The target is a response regulatory domain-containing protein from Actinomycetes.

Target sequence: MTSTEIGHPNAATEAETVDLLIYSDDIDTRRAVIEAVGRRPGKGLPLVRWTESATHAGVVKKVEEGSFALLVLDGEAAKVGGMAISRQLKNEIFQCPPVLILTARPQDAWLATWADADAVVTAPYDPIALQEAVAGLLRAGRQQ

Starting binder sequence: SKKRRYQALVLEYSQAYFNELKRLFAAKYGTNAEMGEKWFAENKKEIKKTFAEIEEKALREVQ

Predicted starting complex, target first:
């Protein structure tokens, strides 16, 4: 035993995975976010596993049934936009996960504050901006 | 239940208000995103009050 097996947690610690939720009624939007973030969103962060919902009811059910490290909500979803959902979840869920809002237009980004969102990314959804926003929120949640 | 109906009303009214805020911003500033910070600062108290009124309205309607 050369140095590590007793003083290091097993590979399970190194293989940590967190669950993320993506809400959008547009499959191309969900796919773009998942692909942009990748399996490891940044150095020192865990692997990510995505759960998708196309509906508000699905979001509520999945958030009630699971433990997510981050929610990505499409502000442009047709029936119920991600901003109203963010406000609902932040009011109803004790220690609600961080929320990233997607907006269609730069002039709508200021609304993210009223949605109690933790970050916003505006279309076109630049993959680097998406990855950086997700990594930043995951790092902030892990500091404690 | 009254709780689920309350939550549904707040969601509905909040969605409508976000849509109204987009319309009001556009009427005053169009697509000028640089004005978003100023709009937020100028209207912070009014918007906070309106969200509180939405909750009060929803509460009255389920009584």
């Amino acid at each position: 035993m050369t140095s590590t097996e007793i003083g290091h947690p097993n590979a399970a610690t190194e293989a940590e995975t967190v669950d993320l939720l993506i809400y959008s009624d547009d499959i191309d939007t969900r796919r773009a976010v998942i692909e942009a973030v990748g399996r490891r969103p940044g150095k020192g962060l865990p692997l990510v596993r995505w759960t998708e919902s196309a509906t508000h009811a699905g979001v509520v059910k999945k958030v009630e049934e699971g433990s997510f490290a981050l929610l990505v909500l499409d502000g442009e979803a047709a029936k119920v936009g991600g901003m109203a959902i963010s406000r609902q979840l932040k009011n109803e869920i004790f220690q609600c996960p961080p929320v990233l809002i997607l907006t269609a237009r730069p002039q709508d980004a200021w609304l993210a504050t009223w949605a109690d969102a933790d970050a916003v990314v505006t279309a076109p959804y630049d993959p680097i901006a998406l990855q950086e926003a997700v990594a930043g929120l995951l790092r902030a949640g892990r500091q404690q | 239940s009254k709780k689920r109906r309350y939550q549904a009303l707040v969601l509905e009214y909040s969605q409508a208000y976000f849509n109204e805020l987009k319309r009001l911003f556009a009427a005053k500033y169009g697509t000028n995103a640089e004005m978003g910070e100023k709009w937020f600062a100028e209207n912070k108290k009014e918007i906070k009050k309106t969200f509180a009124e939405i909750e009060e309205k929803a509460l009255r309607e389920v009584q």

All structures and effects on binding described here are computed rather than measured, and may be mistaken.

## Design 1: K48L

Relative to the starting binder, which is the first reference, K48L is likely to be highly detrimental to binding. K48, on the binder's second helix, lies against target W114, whereas the leucine variant cannot be placed reliably on the target. The position may prefer a side chain with a polar tip, but there are no dependable new contacts to support this.

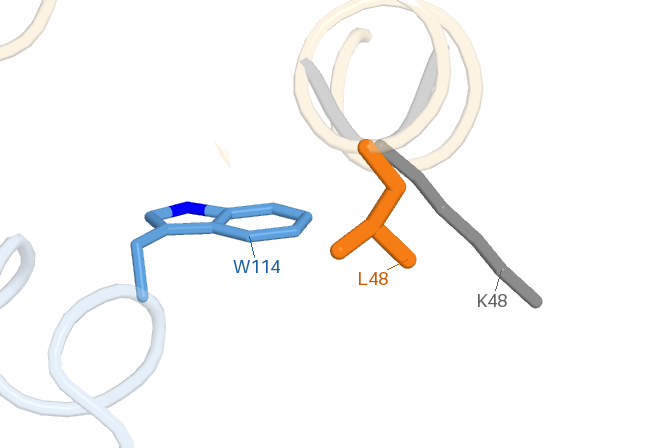
K48L laid onto the reference pose beside target W114, with the old side chain in gray, the new one in orange and the target in blue. The close-ups each come from a single predicted structure, whose polar contacts are dashed; the text follows the consensus of the predictions, so the two can differ.

## Design 2: L11G

Predicted binding strength for the L11G variant is higher than for the reference. On the first helix, leucine presses against target H56, V80, A84, I85 and Q88, a patch that glycine only grazes. Removing the side chain may let the helix settle differently: binder K3 gains a salt bridge to target E64, and binder Q7 reaches target V60 and E64, although some packing is lost elsewhere. This design becomes the reference.

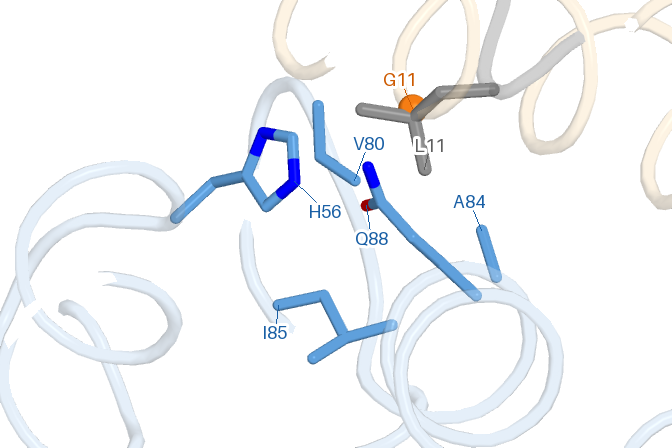
L11G with target H56, V80, A84, I85 and Q88.

## Design 3: F40W

F40W is predicted to make binding weaker. Both rings rest on target T113 and W114 from the second helix, and binder A33 gains contact with target P106. These contacts do not explain the decline, though the larger indole may fit less comfortably.

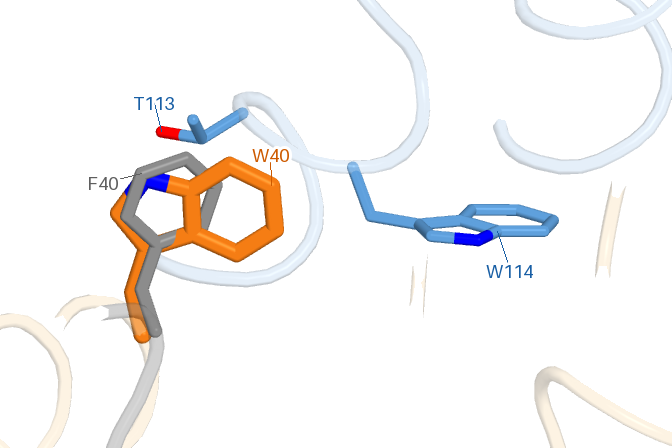
F40W with target T113 and W114.

## Design 4: Q7K and E12Y

Under Q7K and E12Y, the modelled affinity moves downward. At binder position 7, lysine exchanges glutamine's hydrogen bond to target E64 for salt bridges to target E64 and E92. Further along the first helix, tyrosine only skims target V80, while glutamate also approached target K79. The salt bridges may not repay their desolvation, or the lost negative charge may matter; the two effects cannot be separated.

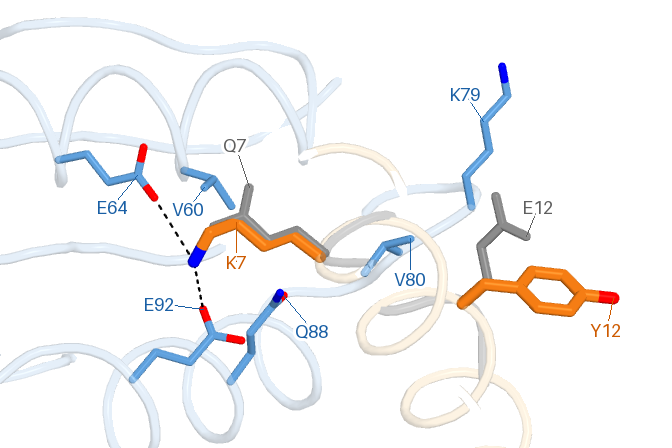
Q7K and E12Y with target V60, E64, K79, V80, Q88 and E92.

## Design 5: E55I

E55I is likely detrimental to binding. The second-helix glutamate forms a hydrogen bond to target N91, which isoleucine cannot make. Binder Y6 gains a hydrogen bond to target E92, but binder F18 loses target A84 and A115, and binder L21 loses target L111. This loosened hydrophobic packing may account for the cost.

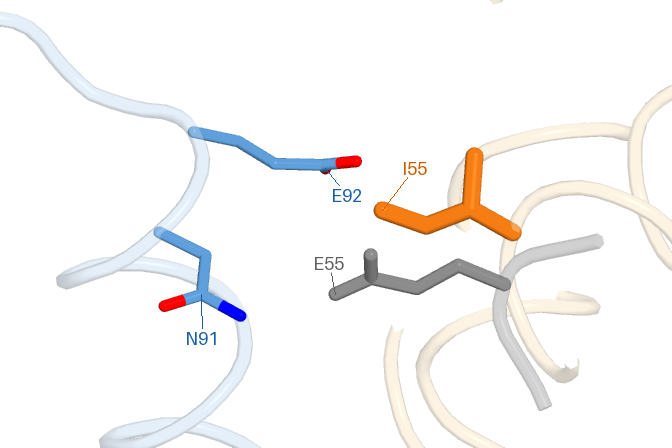
E55I with target N91 and E92.

## Design 6: Q15I

Computed binding strength for the Q15I variant is far lower than for the reference. Q15, on the binder's first helix, lies against target V80 and hydrogen-bonds to the backbone of target G81. With isoleucine, no trustworthy bound arrangement emerges, which suggests that this target loop needs a polar partner.

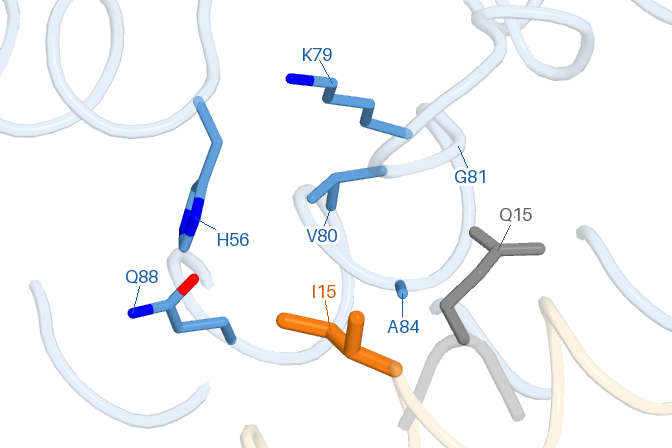
Q15I with target H56, K79, V80, G81, A84 and Q88.

## Design 7: V10I and E55V

Together, V10I and E55V are expected to weaken binding. Binder position 10 touches target Q88 with either side chain, while valine at 55 gives up the hydrogen bond to target N91. Binder F18 and L21 lose the same packing as under E55I, which points to position 55 without isolating it.

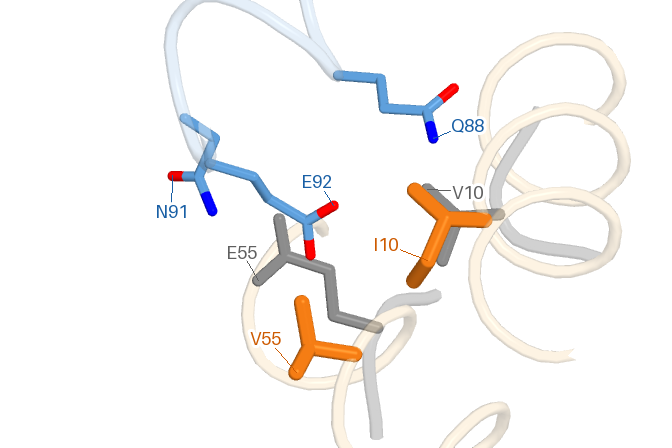
V10I and E55V with target Q88, N91 and E92.

## Design 8: Q15S and W39F

Under Q15S and W39F, the predicted affinity rises. Serine preserves the contact with target V80 and the hydrogen bond to the target G81 backbone, perhaps with less side-chain flexibility to surrender. On the second helix, phenylalanine does not steadily maintain tryptophan's contact with target W110. The bond between binder E55 and target N91 also disappears, so it seems dispensable in itself. Neither replacement can be credited alone, and both enter the reference.

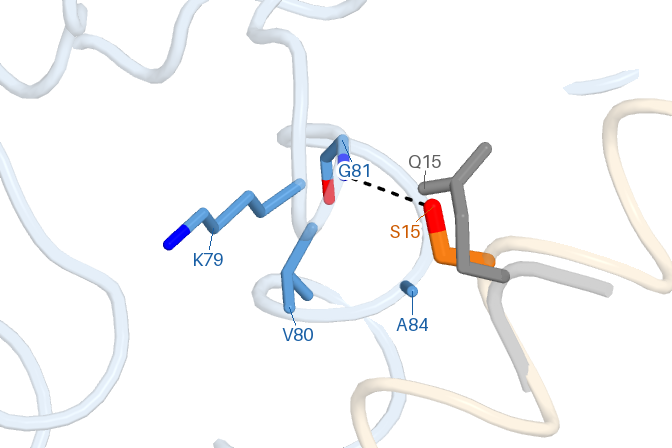
Q15S with target K79, V80, G81 and A84.

## Design 9: G11N and T31Y

The combination of G11N and T31Y is likely very harmful to binding. Asparagine hydrogen-bonds to target H56, Q88 and the I85 backbone, but binder Q7 loses its hydrogen bonds to target E64 and Q88. In the binder's loop, tyrosine meets target Q107 as threonine did. Since leucine also fares worse than glycine, crowding at position 11 is the more plausible cause, although T31Y may contribute.

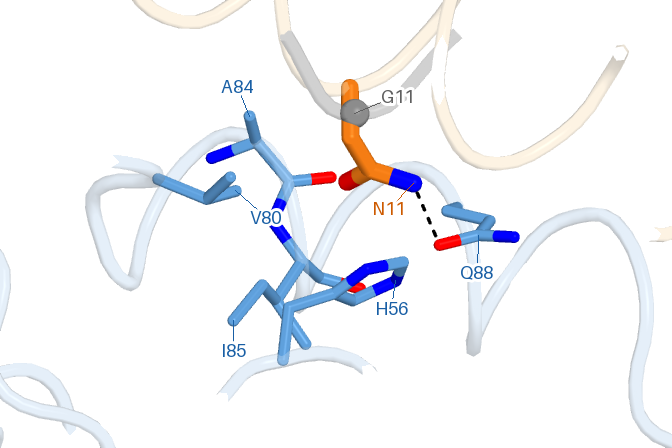
G11N with target H56, V80, A84, I85 and Q88.

## Design 10: E37P and I47T

Modelled binding strength with E37P and I47T seems about level with the reference, which is retained. On the second helix, proline adds a contact with target W110 where glutamate had no lasting partner, and threonine keeps isoleucine's contact with target W114. The replacements may each matter little, or may offset one another.

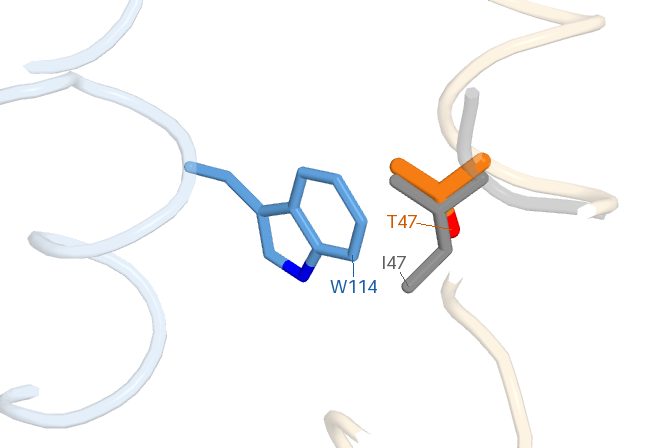
I47T with target W114.

## Design 11: F40H and K48E

F40H and K48E together are predicted to make binding stronger. Histidine keeps phenylalanine's contact with target W114, adds a hydrogen bond to it and reaches target W110, which binder I47 now also touches. Glutamate lies against target W114 as lysine did, retaining a charged tip. A compact polar ring may suit these tryptophans, but the gain belongs to the pair, and both replacements are carried forward.

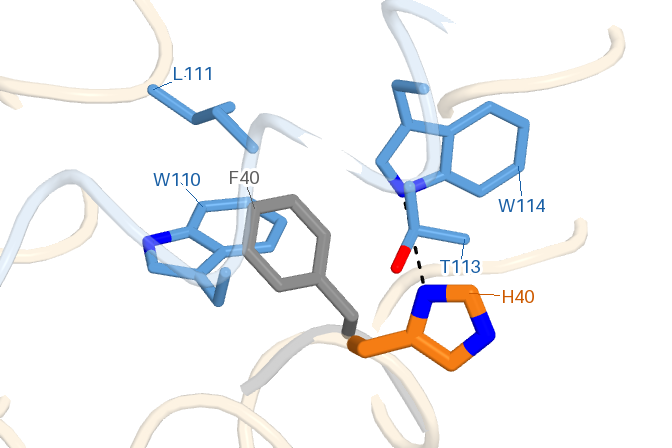
F40H with target W110, L111, T113 and W114.

## Design 12: V10T and K22Q

Under V10T and K22Q, the computed affinity hardly moves, and the reference stands. On the first helix, threonine hydrogen-bonds to target Q88, which valine only brushed. Glutamine stays against target D108 and L111 but forfeits lysine's salt bridge to target E76. The gain and loss may roughly cancel.

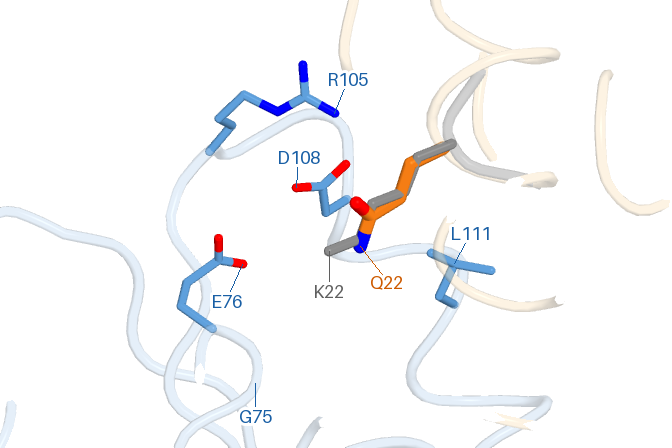
K22Q with target G75, E76, R105, D108 and L111.

## Design 13: L21Y

L21Y is likely to impair binding severely. The first-helix leucine spans target W110 and L111, whereas tyrosine retains only L111. Binder A33 and I47 also lose target P106 and W110, respectively, suggesting that the longer, rigid side chain disturbs the seating of the second helix.

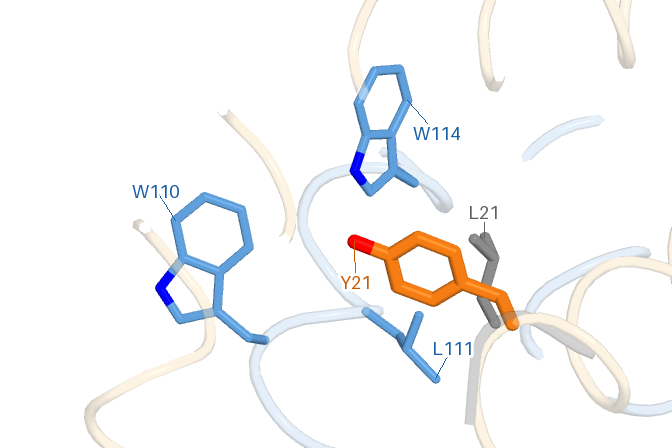
L21Y with target W110, L111 and W114.

## Design 14: R4D

Predicted binding strength for the R4D variant roughly matches the reference, and the replacement is not kept. Arginine forms a salt bridge with target E64, while aspartate finds no stable partner. That bridge, near the binder's N-terminus, seems to add little, perhaps because binder K3 also pairs with target E64.

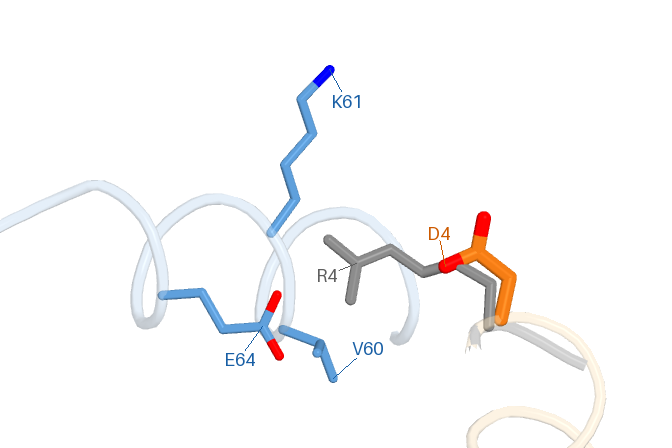
R4D with target V60, K61 and E64.

## Design 15: K44R and I47L

K44R with I47L is expected to make binding weaker. Arginine scarcely reaches target W114, on which lysine rested, and leucine keeps W114 but loses isoleucine's contact with target W110. A new salt bridge between binder E12 and target K79 apparently cannot compensate for the second helix's looser fit around the tryptophans.

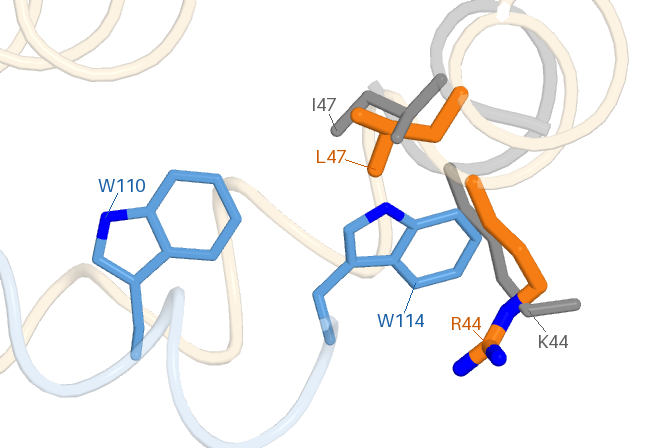
I47L and K44R with target W110 and W114.

## Design 16: F25I

Under F25I, the modelled affinity falls. From the first helix, phenylalanine covers target Q107 and W110, but the shorter isoleucine reaches only Q107. Binder L21 and I47 lose target W110 as well. New hydrogen bonds to target G75, R105 and Q107 seem insufficient to replace this packing.

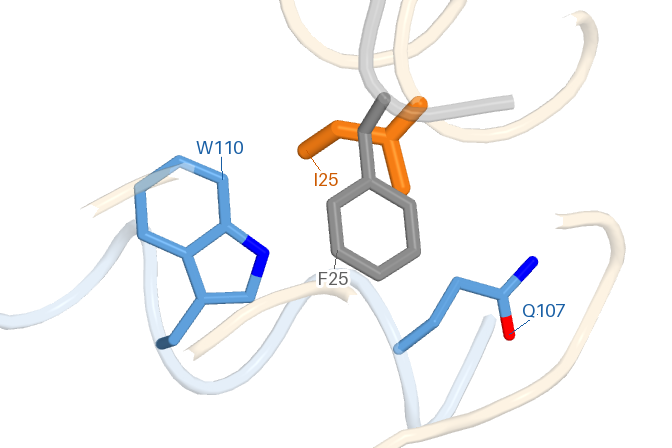
F25I with target Q107 and W110.

## Design 17: F39K and F51L

F39K with F51L is likely to be strongly detrimental to binding. Binder F39 touches target W110 in the current reference; lysine preserves this and adds a hydrogen bond to the target Q107 backbone. Further along the second helix, leucine keeps phenylalanine's contact with target R87 but loses target W114. Binder F18 and L21 also shed packing. Removing the aromatic rings plausibly loosens the hydrophobic interface, though each replacement's share is unknown.

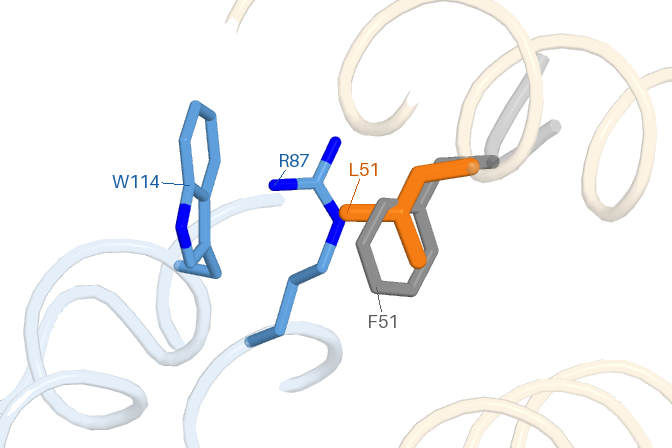
F51L with target R87 and W114.

## What the predictions favor

The best of the series is design 11, which carries L11G, Q15S, W39F, F40H and K48E. It has a confidently modelled interface and is predicted to bind far better than the starting binder.

Final binder sequence: SKKRRYQALVGEYSSAYFNELKRLFAAKYGTNAEMGEKFHAENKKEIEKTFAEIEEKALREVQ

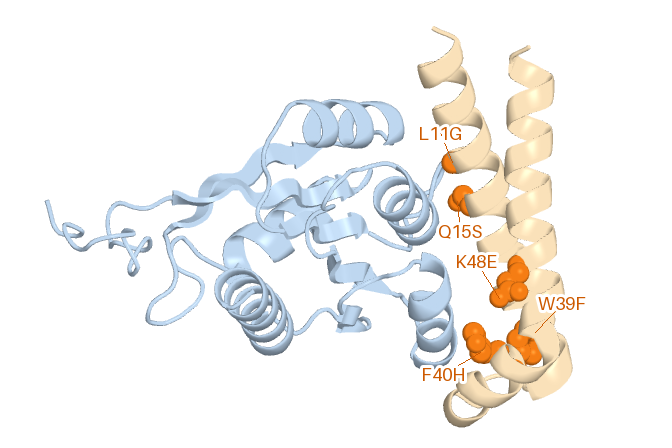
The final complex, with the target in pale blue, the binder in pale orange and side chains that differ from the start as orange spheres.

The predictions favor close packing around target W110, L111 and W114. On the binder's first helix, this comes from F18, which is never varied, from leucine rather than tyrosine at 21, and from an aromatic ring at 25. On the second, the favored set is F39, H40, K44, I47, E48 and F51, combining hydrophobic surfaces, a small hydrogen-bonding ring and side chains with charged tips. Most of these second-helix preferences rest on paired replacements.

Opposite target V80, G81 and A84, the predictions favor small binder residues: glycine at 11, and serine at 15 to hydrogen-bond with the target backbone. Binder Q7 and K22 supply polar contacts on either side, while the salt bridge from binder R4 appears optional.

The predictions disfavor added bulk at binder positions 11, 21 and 40, and aliphatic replacements at 15, 48 and 55. Additional hydrogen bonds or salt bridges do not rescue the designs that lose packing around the target's two tryptophans.